Side-chain recognition between a minibinder and a Nonomuraea DUF1579 protein

The surface covered by the binder was a stretch of β-strands bearing aliphatic and aromatic side chains, bordered by loops rich in glycine and proline and dotted with acidic residues. It belonged to a DUF1579 domain-containing protein from Nonomuraea. The binder, a 67-residue miniprotein, met it mainly through its first and third helices.

Target sequence: MSNDPALQALARLVGTWKITGGHEGTVTYRWMNDHFLQQDVRLGDTFGIEIIGRERKLMAEPGADITSRYYGDDGSTLGYTYEILGDTLTIWAGERGSPAYYQGTFSADDTTLNGAWVYPGGGGYISNAERVS

Starting binder: SSRDFFEFDKLFIYVFSYFRENPDRDRTEEEMVKVFKEAAEEMGVEVSEERIRKAARALREFLERKR

Modelled complex:
Amino acid sequence: MSNDPALQALARLVGTWKITGGHEGTVTYRWMNDHFLQQDVRLGDTFGIEIIGRERKLMAEPGADITSRYYGDDGSTLGYTYEILGDTLTIWAGERGSPAYYQGTFSADDTTLNGAWVYPGGGGYISNAERVS
Amino acid sequence: SSRDFFEFDKLFIYVFSYFRENPDRDRTEEEMVKVFKEAAEEMGVEVSEERIRKAARALREFLERKR
């Protein structure tokens, strides 16, 4: 891992988590390589894969934000932006600062990540994670 | 149905992407509400006009701050 503290902070997610709250299931994060973290999602009957990192356009530097693309079992593709600041994980739907976002807090030993999704117009939900490995 | 609130993320993200890719499209609250409604109908997402209007206002405010 090169000297990229923001990307390195995503290592706190690595492993398998049991998800409770608005939806229940399992999420697994693992490094694909030195540049990208892969999240495998199984919530209820849904299955998807998300690739998280600094995307690089042709002939450009890696992006300033850590972004992702989710590929769902219904063919949906969704983009997000990730930030870990202190013990807080924020995931914006689309770009940094989006009014639709997740925010959660890691426990000191990284065994829990408790938070919620927030949407404009309501319909948010609690989404808590407990590390199982 | 039980899937309707999950579908709102998809709706929001797709409309968000649309306005990013079409910077010449008018971004008044009324025009953004229209795009949200059209997208919701195409995607089969049940959502109230009140919720769409709140989402449109929030998205418009966000996009204007980026300028």

All structures and binding outcomes here were computed rather than measured. A script chose the substitutions, and each trial was built on and compared with the current lead, meaning the best design up to that point.

Trial 1. Asp9→Gly and Lys10→Ala trimmed the binder's first helix, where Asp9 had hydrogen-bonded to target Tyr119, and Lys10 had formed a salt bridge with target Asp74 while resting against Leu78. The pair was predicted to be tolerated, without gain, and the starting design remained the current lead. The new residues only grazed target Tyr119 and Leu78. The lost polar bonds may have been worth little, as often happens where water competes for them.

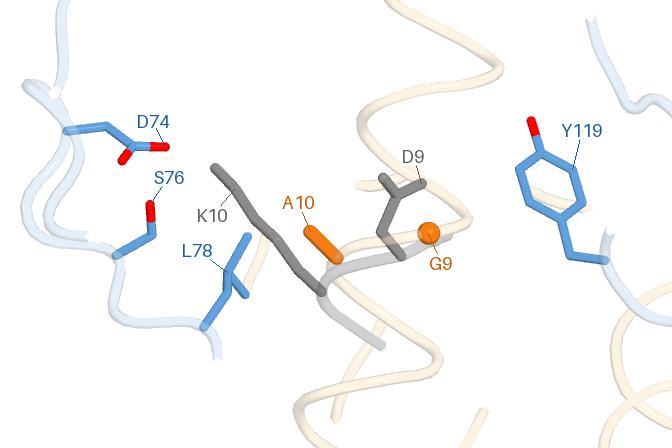
Binder Asp9→Gly and Lys10→Ala are shown with old side chains gray, new ones orange, and target Asp74, Ser76, Leu78 and Tyr119 blue. Dashes in these pictures mark polar contacts in a single prediction; a bond that most other predictions lack is treated as absent in the text.

Trial 2. Phe16→Arg replaced a first-helix ring that lay against target Gly94 and Glu95, while Arg51→Leu replaced a third-helix residue that touched target Gly121 and hydrogen-bonded to the Gly122 backbone. Predicted affinity decreased, and the pair was dropped. The binder could not be placed reliably, so its new contacts were unknown and either substitution could have been responsible.

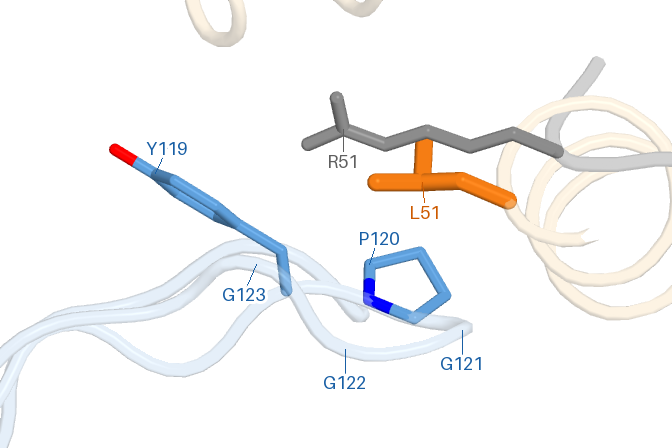
Binder Arg51→Leu is shown beside the target loop from Tyr119 to Gly123.

Trial 3. Arg51→Met and Lys54→Arg altered third-helix residues that both touched target Gly121, with Arg51 also bonding to the Gly122 backbone. The modelled interaction was essentially unchanged, and neither was kept. Binder Arg54 still met target Gly121, whereas Met51 found no lasting contact, suggesting that the backbone hydrogen bond was dispensable.

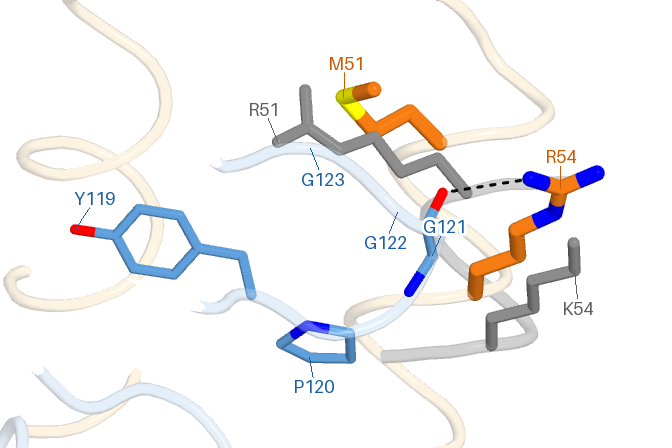
Binder Arg51→Met and Lys54→Arg are shown with target Tyr119 through Gly123.

Trial 4. Ile13→Trp enlarged a first-helix residue seated on target Leu78, Tyr80 and Ala93, and Arg51→Ser shortened the one reaching target Gly121 and Gly122. Predicted affinity held about level, so the current lead stood. Trp13 lay against target Leu78, Gly79 and Gly94, Ser51 bonded to the Gly121 backbone, and binder Phe5 gained contact with target Leu43. One set of contacts had apparently been traded for another of similar value.

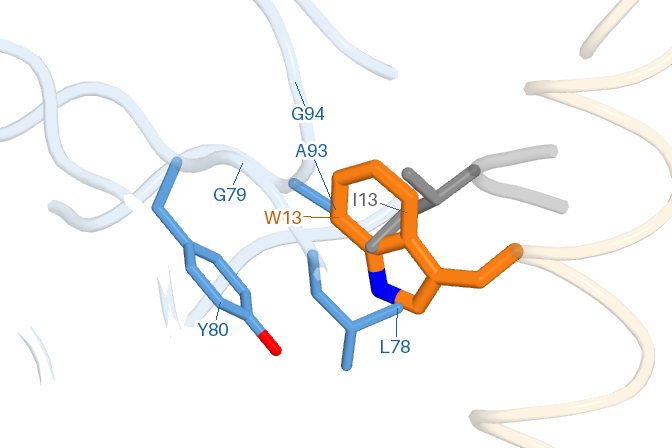
Binder Ile13→Trp is shown among target Leu78, Gly79, Tyr80, Ala93 and Gly94.

Trial 5. Phe8→Tyr and Phe12→Leu changed first-helix rings, the former lying on target Tyr119 and the latter on Pro99, Ala100 and Pro120. The variant was comparable by the score and was not adopted. Tyr8 retained its packing and added a hydrogen bond to the target's Pro120 backbone, while Leu12 touched only Pro120. Gain and loss may have cancelled, or both may have been small.

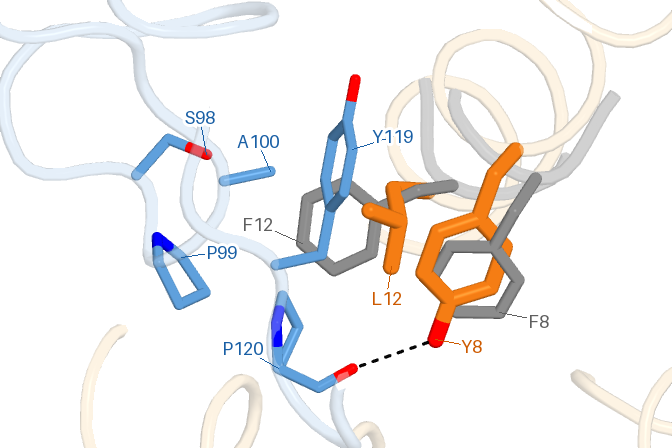
Binder Phe8→Tyr and Phe12→Leu are shown with target Pro99, Ala100, Tyr119 and Pro120.

Trial 6. Lys10→Ile removed the binder's salt bridge to target Asp74, and Phe62→Val removed a third-helix ring that lay along the target loop from Glu95 to Pro99. The modelled interaction became much weaker, and both were discarded. No dependable pose emerged. Because position 10 had accepted alanine, loss of the broad ring was the likelier cause, although an effect of isoleucine could not be excluded.

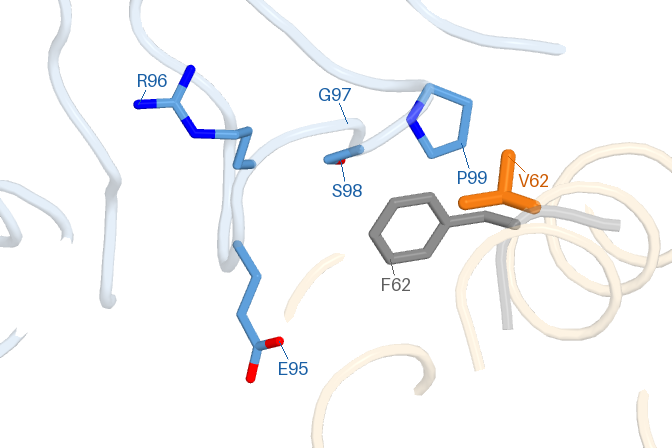
Binder Phe62→Val is shown against the target loop from Glu95 to Pro99.

Trial 7. Phe6→Ala cut back a first-helix residue touching target His23, and Arg51→Lys changed the group bonded to the target's Gly122 backbone. The design was inferior by the score and was set aside. Ala6 scarcely reached His23, Lys51 merely brushed target Tyr119 through Gly122, and binder Lys66 lost its salt bridge to target Glu95. Loosening at several sites plausibly added up.

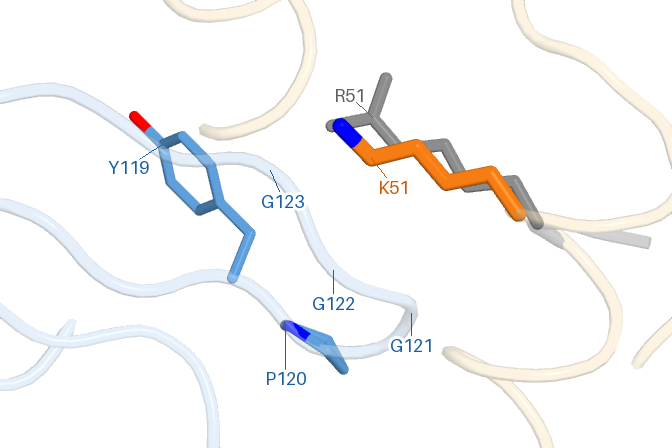
Binder Arg51→Lys is shown near target Tyr119 through Gly123.

Trial 8. Tyr14→Leu changed a first-helix residue with no persistent target contact, while Phe62→Asn put a small amide in place of the ring covering target Glu95 through Pro99. The combination was predicted to be damaging and was not retained. The binder's placement became uncertain. As in trial 6, the missing ring was a reasonable suspect, though Tyr14 might have supported the binder's own fold.

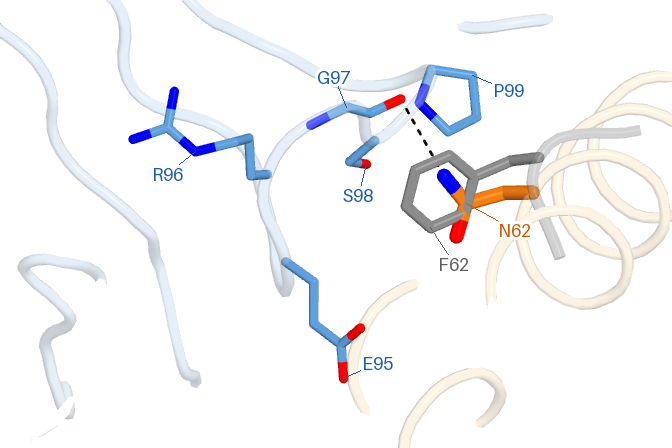
Binder Phe62→Asn is shown with target Glu95 through Pro99.

Trial 9. Phe5→Pro altered the loop before the first helix, where Phe5 touched target His23, and Ala55→Ile enlarged a third-helix residue resting on target Pro120. Predicted affinity increased greatly, and this design became the current lead. Pro5 nestled against target His23, Leu43 and Thr46, and Ile55 stayed on Pro120. Binder Phe6 now reached target Tyr70, Leu78 and Tyr80, while binder Ile13 and Phe16 lost contact with Tyr80 and Gly94, respectively. Proline restricts the backbone and may have helped seat the neighbouring ring on the hydrophobic strands, but neither substitution was tested alone.

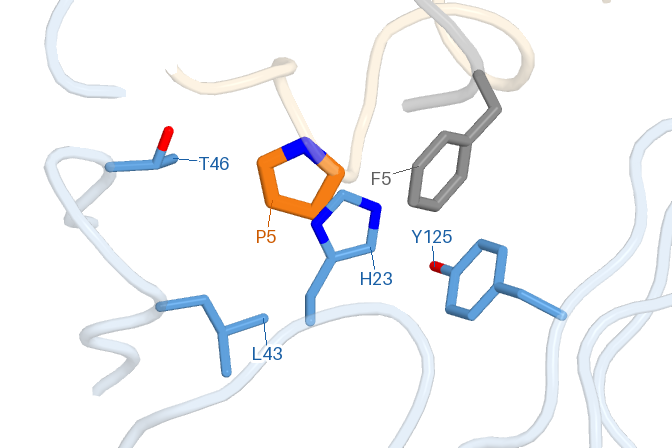
Binder Phe5→Pro is shown with target His23, Leu43, Thr46 and Tyr125, the old binder laid onto the new pose.

Trial 10. Lys54→Ala and Ile55→Ser shrank adjacent third-helix residues that touched target Gly121 and Pro120, respectively. The result was superior by the score, and both were carried forward into the current lead. Ala54 settled on target Pro120, which Ser55 hardly touched, and binder Arg51 shifted its packing from Gly121 to Gly122. Binder Asp9 and Lys66 lost packing against target Tyr119 and Glu95, respectively. Smaller side chains may have suited the target's glycine-rich loop, though the contacts alone did not explain the gain.

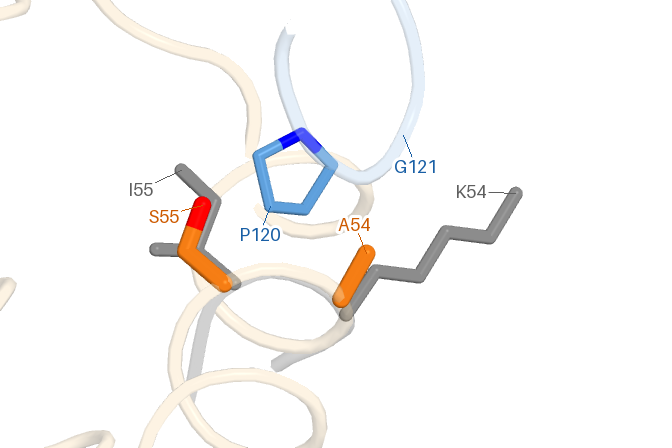
Binder Lys54→Ala and Ile55→Ser are shown beside target Pro120 and Gly121.

Trial 11. Phe6→Lys replaced the ring now seated on target Val41, Thr46, Tyr70, Leu78 and Tyr80, and Ile13→Leu reshaped the residue on target Leu78 and Ala93. The pair was predicted to be tolerated but did not displace the current lead. Lys6 kept contact with Tyr70 and Leu78, Leu13 kept its predecessor's partners, and binder Asp4 gained target Thr46. Lysine's hydrocarbon stem may have partly stood in for the ring.

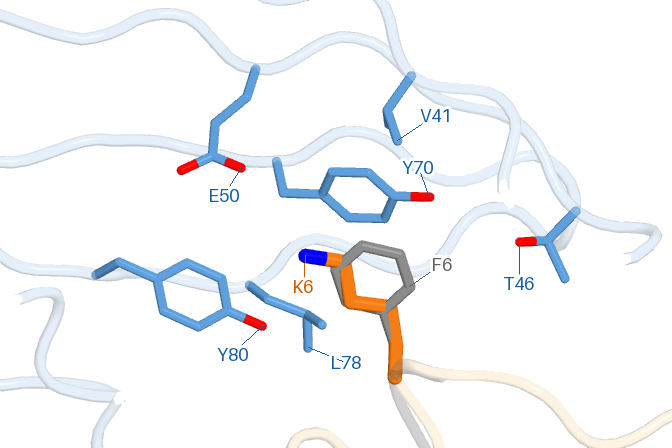
Binder Phe6→Lys is shown among target Val41, Thr46, Glu50, Tyr70, Leu78 and Tyr80.

Trial 12. Asp4→Ser removed a negative charge in the binder's opening loop, close to the like-charged target Asp74, while Phe6→Lys again replaced the ring on the target strands. Predicted affinity decreased, and the current lead stayed. Ser4 only skimmed target His23 and Thr46, and Lys6 touched target Tyr70 and Leu78 and hydrogen-bonded to Tyr80. Comparison with trial 11 pointed tentatively to the loss of Asp4, although position 13 also differed.

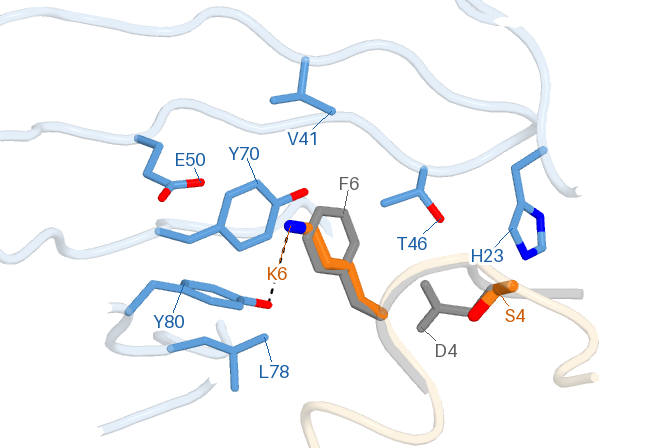
Binder Asp4→Ser and Phe6→Lys are shown with target His23, Thr46, Tyr70, Leu78 and Tyr80.

Trial 13. Ser2→Phe and Asp4→Ser both fell in the binder's opening loop, where Ser2 had no regular partner and Asp4 lay near target Asp74. The variant was far inferior by the score and was discarded. Phe2 found no partner either, and Ser4 hydrogen-bonded to target Thr46. These contacts did not account for the decline. Aspartate often stabilizes the start of a helix, so a structural role for Asp4 was one possibility.

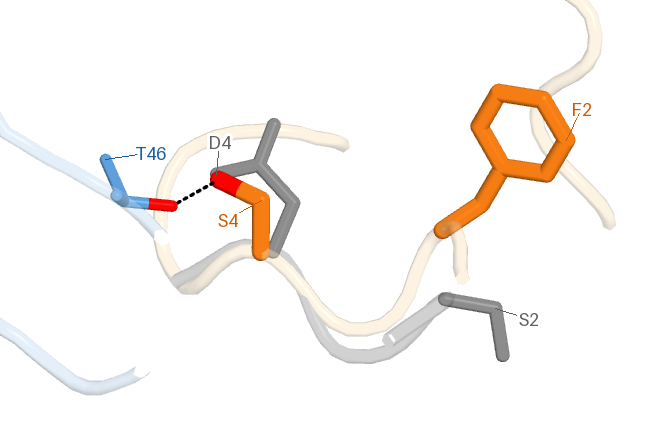
Binder Ser2→Phe and Asp4→Ser are shown with target Thr46.

Trial 14. Phe6→His put a smaller, more polar ring on the target's hydrophobic strands, and Lys10→Gln neutralized the partner of target Asp74. The modelled interaction became weaker, and neither was kept. His6 retained only target Tyr70 and Leu78, and Gln10 touched Leu78 without a salt bridge. Binder Pro5 lost target Thr46, while binder Asp9 gained target Ala93. Thinner packing and the lost charge pair may have contributed together, since each position had tolerated a change before.

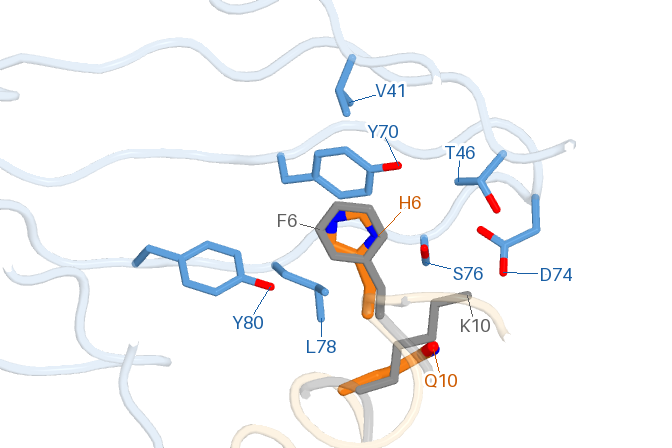
Binder Phe6→His and Lys10→Gln are shown with target Val41, Thr46, Tyr70, Asp74, Leu78 and Tyr80.

Trial 15. Phe8→Ala removed a first-helix ring lying on target Tyr119, and Arg20→Glu reversed a charge on the same helix that paired with target Glu95. Predicted affinity changed little, leaving the current lead in place. Ala8 still touched Tyr119, and Glu20 sat near the like-charged Glu95. Neither the ring nor the salt bridge appeared essential, perhaps because solvent screened the charges.

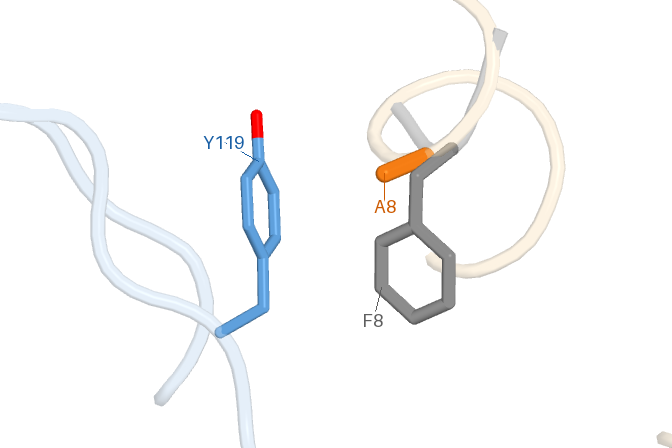
Binder Phe8→Ala is shown next to target Tyr119.

Trial 16. Asp4→Ala removed the carboxylate near target Asp74, and Phe62→Tyr added a hydroxyl to the ring on target Glu95 through Pro99. The pair was predicted to be damaging and was dropped. Ala4 barely reached target His23. Tyr62 hydrogen-bonded to target Glu95 and the Arg96 backbone while lying on Gly97 and Pro99. The new bonds may not have repaid the cost of shedding water, but the outcome also matched the earlier losses of Asp4.

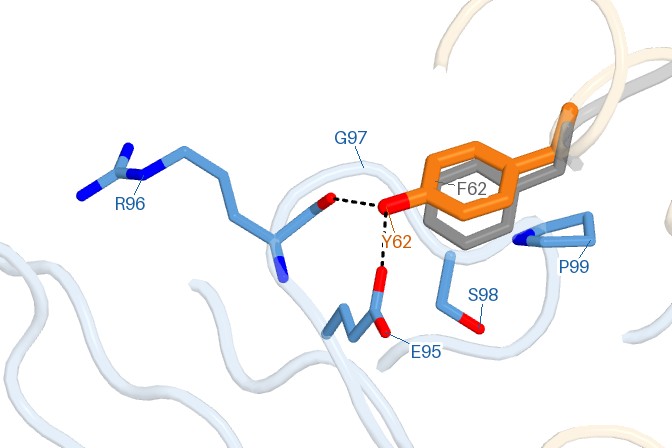
Binder Phe62→Tyr is shown along target Glu95 through Pro99.

Trial 17. Ile13→Leu moved a methyl branch in the residue on target Leu78 and Ala93, and Arg51→Gln neutralized the residue bonded to the target's Gly122 backbone. The design was about equal by the score and was not taken forward. Both new side chains reproduced the old contacts, and binder Phe8 gained target Pro120. A neutral hydrogen-bond donor seemed sufficient at position 51.

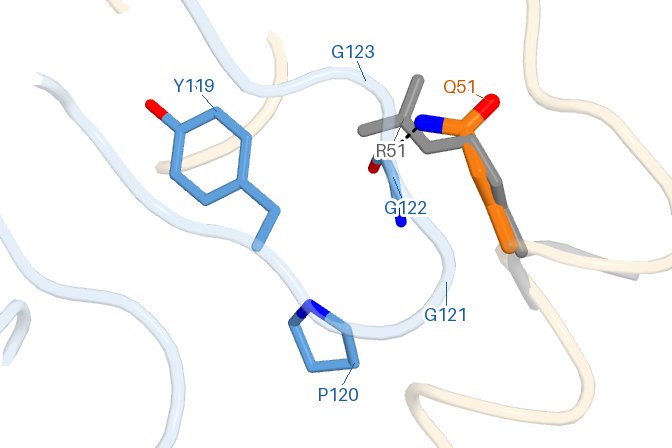
Binder Arg51→Gln is shown beside target Tyr119 through Gly123.

Trial 18. Phe6→Leu replaced the ring spanning the target strands, and Ala54→Lys restored a long side chain where alanine touched target Pro120. Predicted affinity decreased, and the current lead was retained. Leu6 reached only target Tyr70 and Leu78, Lys54 returned to target Gly121, and binder Ser55 bonded to the Pro120 backbone. Reduced coverage of the strands, the partial reversal of trial 10, or both could have been responsible.

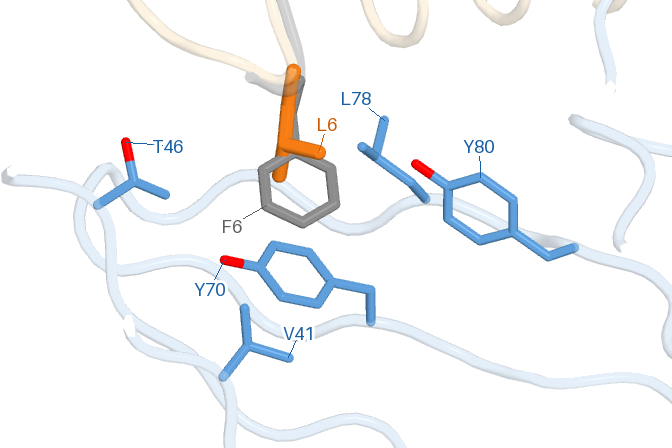
Binder Phe6→Leu is shown among target Val41, Thr46, Tyr70, Leu78 and Tyr80.

The best design overall came from trial 10 and differed from the start by Phe5→Pro, Lys54→Ala and Ala55→Ser. Its modelled interaction was far stronger than that of the starting binder, and its interface was predicted with confidence.

Final binder: SSRDPFEFDKLFIYVFSYFRENPDRDRTEEEMVKVFKEAAEEMGVEVSEERIRASARALREFLERKR

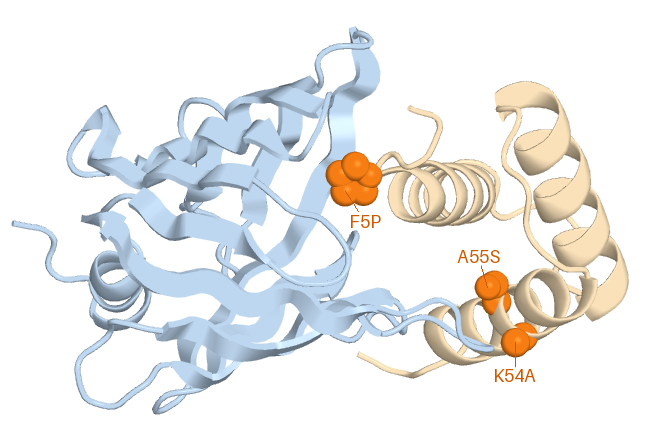
The final complex is shown with the target pale blue, the binder pale orange and the side chains that differed from the start as orange spheres.

The predictions favored a binder that laid nonpolar side chains on both the target's strands and its neighbouring loops. On the strands, this meant binder Pro5 against target Leu43 and Thr46, and binder Phe6 across target Val41, Thr46, Tyr70, Leu78 and Tyr80. A hydrophobic residue at binder position 13 also covered Leu78, with leucine and tryptophan tolerated in place of isoleucine. On the loops, the predictions favored binder Phe62 along target Glu95 through Pro99, and the small pair Ala54 and Ser55 near target Pro120.

Individual polar contacts appeared less important, since binder positions 9, 10, 20 and 51 each gave one up in a variant with little predicted change. The predictions argued against replacing binder Phe62, particularly with a small residue, and against removing binder Asp4 merely because it lay near another acid. They also counselled caution at binder Phe16 and at Phe6, where only lysine was tolerated, and in just one pairing. Because every trial combined substitutions, these preferences for individual positions remained inferences.